# A minibinder for a Neisseriaceae chalcone isomerase domain protein

The target was a chalcone isomerase domain-containing protein from Neisseriaceae, and the sequence used may represent a single domain of it.

Target sequence: MSGNWKSVVLSLALLAAPAWAQLPAVLEAREPALVARGSGAMRWLGLKLYDATLYTEAGAPFSWERPFALKLSYARDVDGAAIARVSRDEMDRFGQSEAERARWYARMSRLFPDVRRGDTIVGLMDGAGAAFWHNGRYLGRIDEAAFARRFFSIWLDEATREARLREALLGRGAP

Starting minibinder, 71 residues: DDDDDEDEEEEKEDEKGFKEIAKEIRAFIKNNKDPKAREELRKDLLRHLDIFPKPKQNEEVIEFLEMLKEN

Predicted complex (target, then binder):
Amino acid sequence: MSGNWKSVVLSLALLAAPAWAQLPAVLEAREPALVARGSGAMRWLGLKLYDATLYTEAGAPFSWERPFALKLSYARDVDGAAIARVSRDEMDRFGQSEAERARWYARMSRLFPDVRRGDTIVGLMDGAGAAFWHNGRYLGRIDEAAFARRFFSIWLDEATREARLREALLGRGAP
Amino acid sequence: DDDDDEDEEEEKEDEKGFKEIAKEIRAFIKNNKDPKAREELRKDLLRHLDIFPKPKQNEEVIEFLEMLKEN
């Protein structure tokens, strides 16, 4: 019953892997697996808000027509209410009716938790809508494709305010 | 695990980043009178206050908002 020394080392290496492994492992259970495509930092007035990573099916080039996930690893505490308000306001750039704006804000306000430094939020776009996790715990979903398109446009539309972050997420950022 | 060095280093990097951007904001407010560009800056400053309720920089961000009104 003595374990292989290499097996013990592999186990220790897995324990040394940080919290990032929890969310990618959950997403890798999908077929095809969601694989990291690119990453970058979101900064406002020089302050880092989070690091973002885009995951696509088998690491393929990004497409709105295939499922993808976006992971945000927060560098600061942020109230969930502020996340919902800012998301609502940022989505205006990509088109929202008055009714959509109010309805989607109400839903985000109920879904988005307060986050602490080091927390992750993962959003999945699966064609029917958007699903969300906080530190691996499922938060719920909004089953409107139109919502998911506007929400993920914050990072991924050609008209995003964050063009450099978009290029990094798509795996096209230059050194 | 009681490593606080990571928090101090990130905080110092934030201060350096903001300090450089603050110089640019002051020059912009002084020299640029385009109403659309000023409104975009105002929105960015307000968004900052909404997301970052307690950073050291908030008094200066509020000062920038007042300067935008006065021009």

The site on the target included a nonpolar stretch of strand and loop (W44, L45, L47, L49), joined by V78 and the helical residues A82 and V86. Around these lay charged side chains, including R76, D79, R85, E90, R93, R117, R161 and E162. The binder faced the site with helix 1, helix 2 and the following loop.

All structures and binding effects described here were computed, not measured. Each variant was built on the best design so far, called the reference, and compared with it.

## The end of helix 2

The first variant combined I51V and P53K. Binder I51 had rested against target W44, L49, V78, A82 and V86, while P53, in the loop, had no stable contact. The pair was favored by the calculation and became the reference. V51 kept only W44 and V78, K53 made no lasting contact, and binder K54 now lay near the like-charged target R76. These contacts did not explain the gain, and neither substitution could be credited alone.

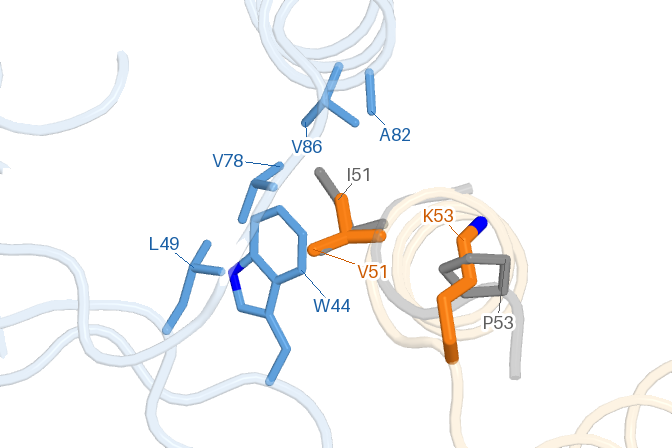
I51V and P53K near target W44, L49, V78, A82 and V86, with the old binder overlaid on the new pose; old side chains are gray, new ones orange and target residues blue. Each close-up shows one of several predicted models, with close polar atoms joined by dashes; the text follows the consensus of the predictions, so the two can differ.

Next, V51I was paired with I21T. V51 had touched target W44 and V78, and I21, on helix 1, had touched L45. The variant scored about level with the reference and was not kept. Isoleucine regained A82 and V86, and threonine still met L45. Either both changes mattered little or their effects cancelled.

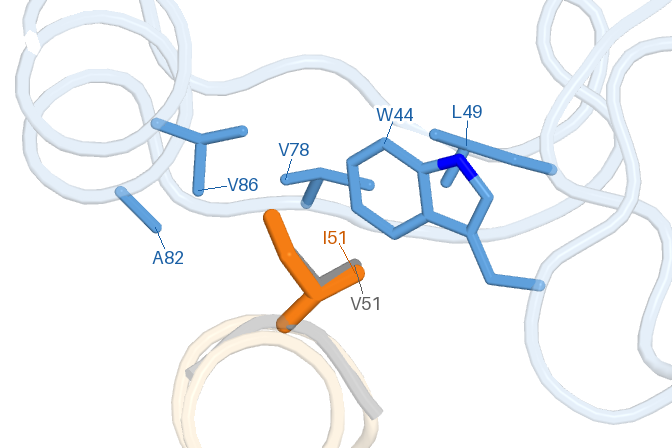
V51I beside target W44, L49, V78, A82 and V86.

## Acidic residues opposite target arginines

D44E lengthened a helix 2 side chain that formed a salt bridge with target R161. The substitution was predicted to be neutral, so D44 stayed. E44 lay against R161 without the bridge, suggesting that this ion pair was not essential.

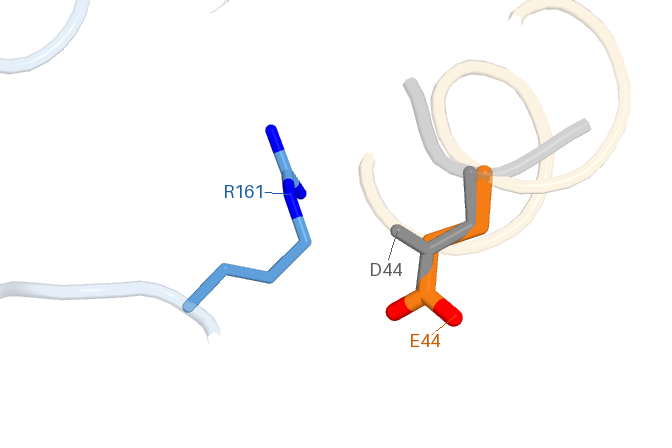
D44E beside target R161.

E40L and D44M together removed two charges from helix 2. E40 had formed salt bridges with target R93 and R161 and a hydrogen bond to the R161 backbone, while D44 had also paired with R161. By the model, the variant was about as likely to bind as the reference, which was retained. L40 only grazed R161, and M44 had no persistent partner. These polar contacts may have added little net benefit, as is common where water competes for charged groups.

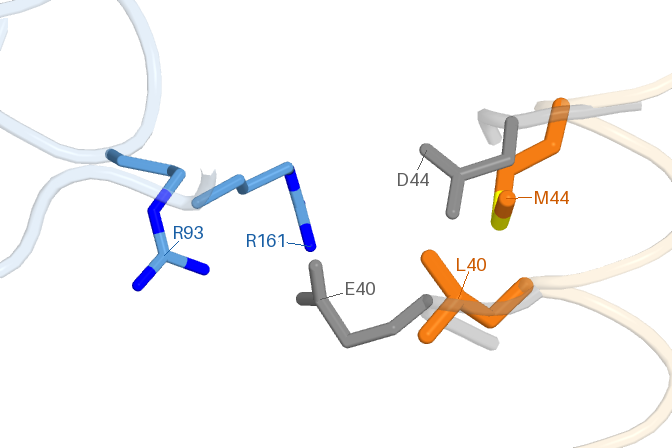
E40L and D44M with target R93 and R161.

On helix 1, D7E altered a residue that paired with target R117. The calculation neither favored nor disfavored it, and it was not adopted. E7 preserved the salt bridge and also leaned against R117, so either acid apparently reached this flexible partner.

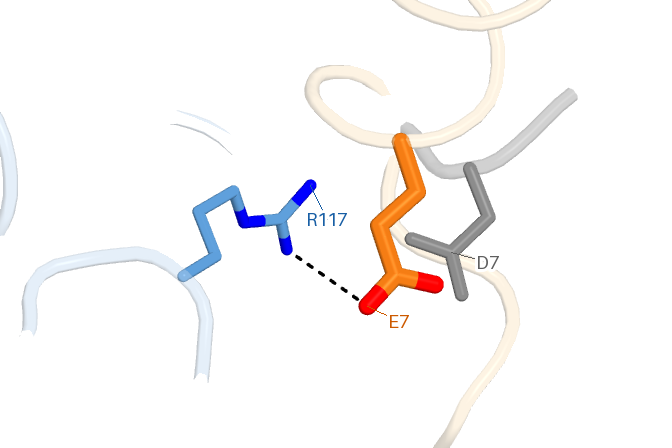
D7E beside target R117.

## Facing W44 and L45

I25V shortened a helix 1 residue that only brushed target L45. The predicted effect was neutral, leaving the reference unchanged. V25 brushed L45 too, consistent with a peripheral position. Elsewhere, binder Q57 lost its contact with target L47.

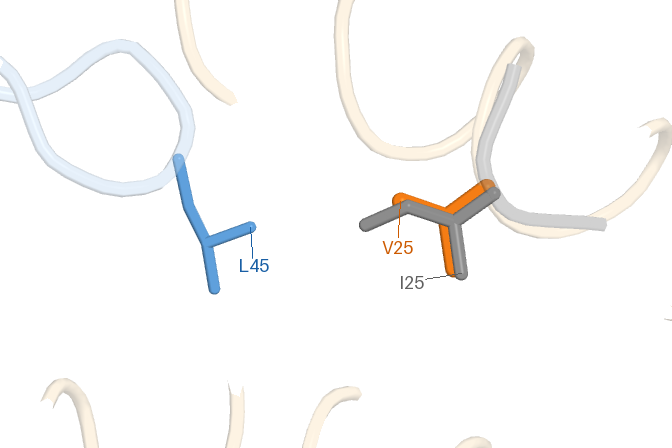
I25V near target L45.

V51A trimmed the helix 2 side chain that touched target W44 and V78. This variant scored below the reference and was dropped. A51 reached only W44, and the Q57 contact with L47 was again absent. A lone methyl group was probably too small for a patch that valine or isoleucine could span.

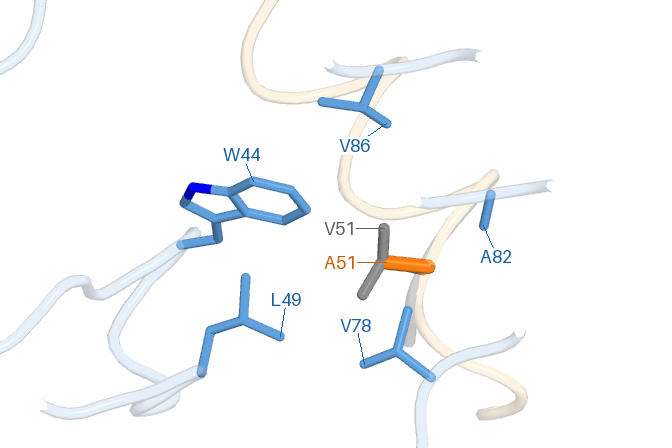
V51A with target W44, L49, V78, A82 and V86.

F18D put an acid on helix 1 where an aromatic ring had lain against target L45. It was predicted to be strongly deleterious and was discarded. The model could not place this binder with confidence, so no new contacts could be assigned. Losing the ring and setting a charge beside a leucine plausibly both contributed.

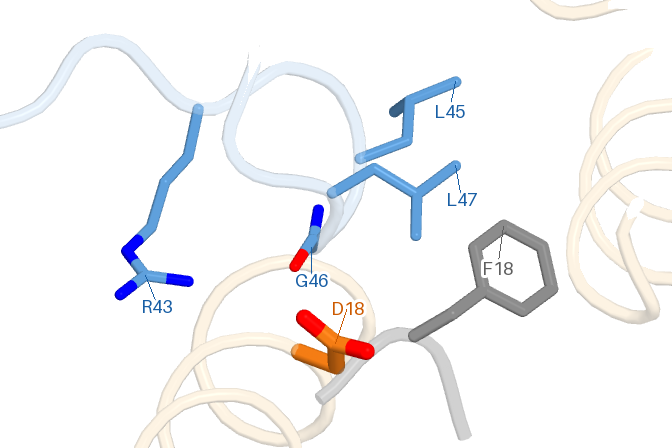
F18D with target R43, L45, G46 and L47.

## Helix 2 opposite E90 and E162

R47M replaced a binder arginine that touched target W44 and formed salt bridges with E90 and E162, although it also sat near the positive R161. The calculation disfavored the substitution, and R47 was kept. M47 contacted W44, V86 and E90 but could form no salt bridge. Nonpolar packing apparently did not make up for the lost charge pairing.

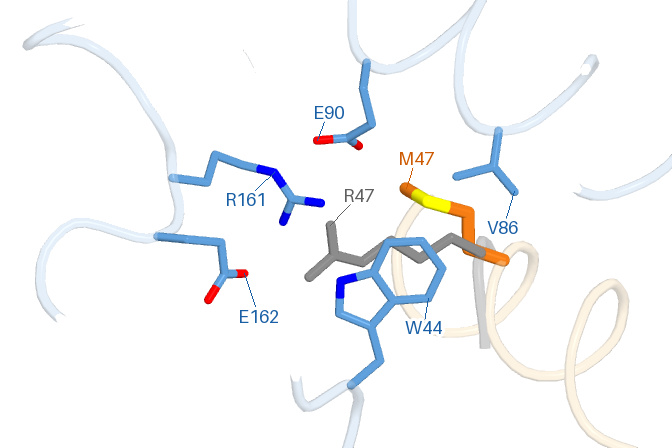
R47M among target W44, V86, E90, R161 and E162.

## Around the L45 loop

I21V removed a methyl group from a helix 1 residue in contact with target L45. The variant was more likely to bind, by the model, and became the reference. V21 still touched L45, so the contacts offered no clear explanation, though the shorter side chain may have fitted more comfortably. Binder Q57 lost target L47 here as well, so that loss did not track with outcome.

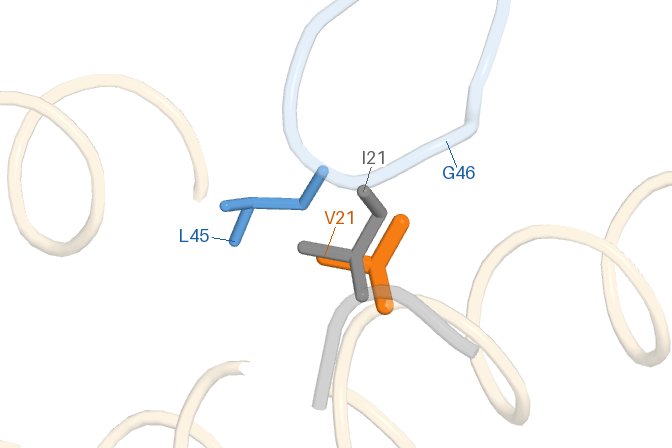
I21V beside target L45 and G46.

V21A shortened the same side chain, which rested on target L45, still further. It was predicted to be deleterious, and V21 remained. A21 still reached L45 but presumably covered less of it. Together with I21V, this suggested a preferred size near that of valine.

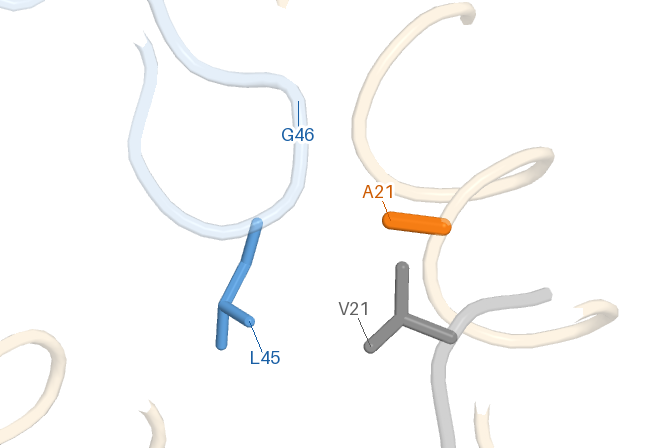
V21A beside target L45 and G46.

F18H exchanged the phenyl ring, which in this reference touched target L45 and L47, for a smaller polar ring. The variant scored far below the reference and was set aside. H18 touched both leucines and hydrogen-bonded to the L45 backbone, but the pose shifted. Binder D14, R47 and H48 gained contacts with target R43, D89 and W44, respectively. Meanwhile, binder E10 lost its bridge to R117, and E40 lost its bridge to R93 and its hydrogen bond to R161. As with aspartate, polarity seemed poorly suited to position 18.

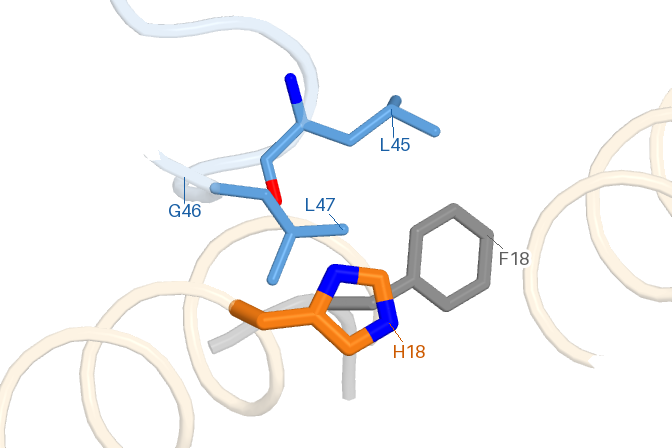
F18H with target L45, G46 and L47.

H48F made the opposite exchange on helix 2, where histidine had touched target L45. The calculation strongly favored it, and it was carried forward as the reference. F48 lay against W44, L45 and L47. The larger, nonpolar ring probably covered this hydrophobic stretch more fully, without the cost of withdrawing histidine's nitrogens from water.

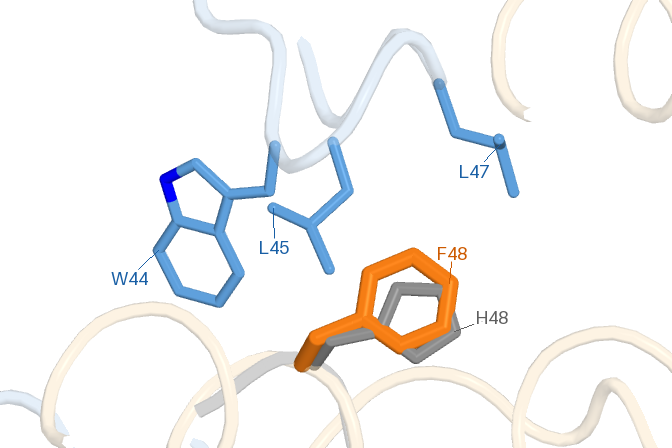
H48F against target W44, L45 and L47.

## Both helices around W44 and L47

E40P and R47Q were introduced together on helix 2. E40 had engaged target R93 and R161, while R47 had touched W44 and V86 and paired with E90 and E162. By the model, this variant was less likely to bind, and it was not kept. P40 had no stable contact, Q47 retained only W44, and binder E13 gained a salt bridge with target R43. Loss of the arginine's charge would agree with R47M, but proline could also have disturbed the helix, and the two effects could not be separated.

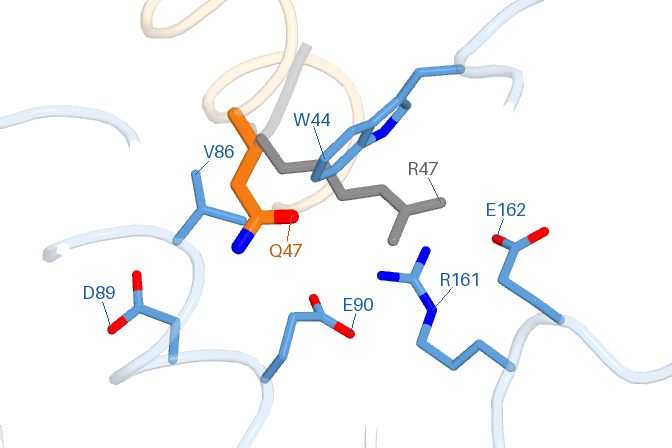
R47Q among target W44, V86, D89, E90, R161 and E162.

F18W enlarged the helix 1 ring that lay on target L45. The substitution was disfavored by the calculation, so F18 stayed. W18 touched both L45 and L47, and these contacts did not account for the decline. Its bulk or its polar ring nitrogen may have suited the space less well than phenylalanine.

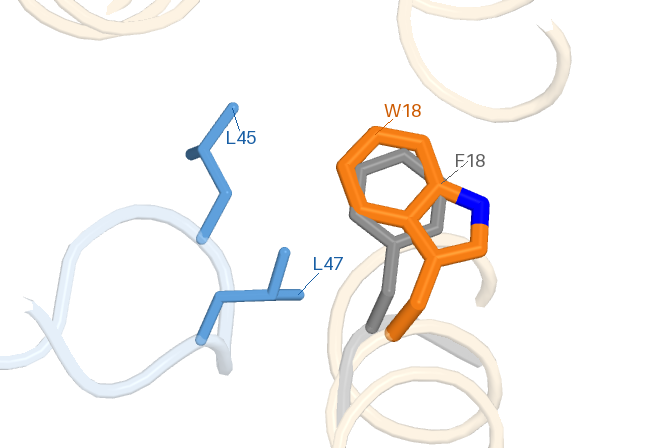
F18W near target L45 and L47, with the old binder overlaid on the new pose.

## What the predictions favor at this site

The best design carried I21V, H48F, I51V and P53K. It scored far above the starting design, and its interface was predicted with confidence.

Final sequence: DDDDDEDEEEEKEDEKGFKEVAKEIRAFIKNNKDPKAREELRKDLLRFLDVFKKPKQNEEVIEFLEMLKEN

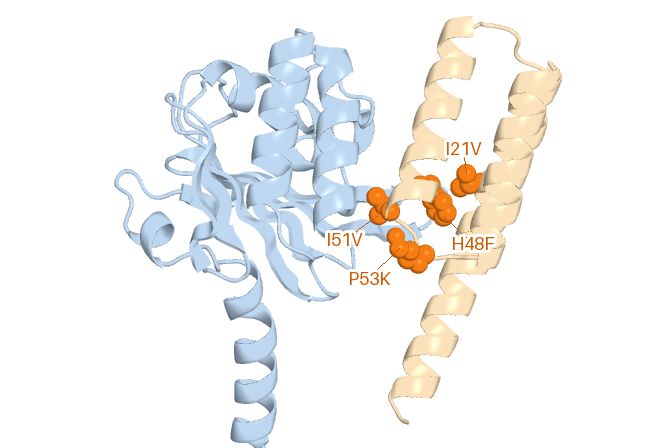
The final complex, with the target pale blue, the binder pale orange and the side chains that differ from the start as orange spheres.

The predictions favored nonpolar side chains of well-matched size over target W44, L45 and L47. Phenylalanine was preferred at binder positions 18 and 48, and valine at 21. Position 51 accommodated valine or isoleucine against W44 and V78. Binder F52, never varied, covered W44, L47, L49 and R76.

Among the charged residues, the calculations most clearly supported binder R47, opposite target E90 and E162. The acids at binder positions 7, 40 and 44 tolerated the conservative or nonpolar replacements that were predicted to be neutral: D7E, D44E and the E40L and D44M pair. Binder K53 paired with target D79 in the final model, but its own contribution was never isolated.

The predictions argued against polar residues or tryptophan at binder position 18, alanine at 21 or 51, and loss of the positive charge at 47.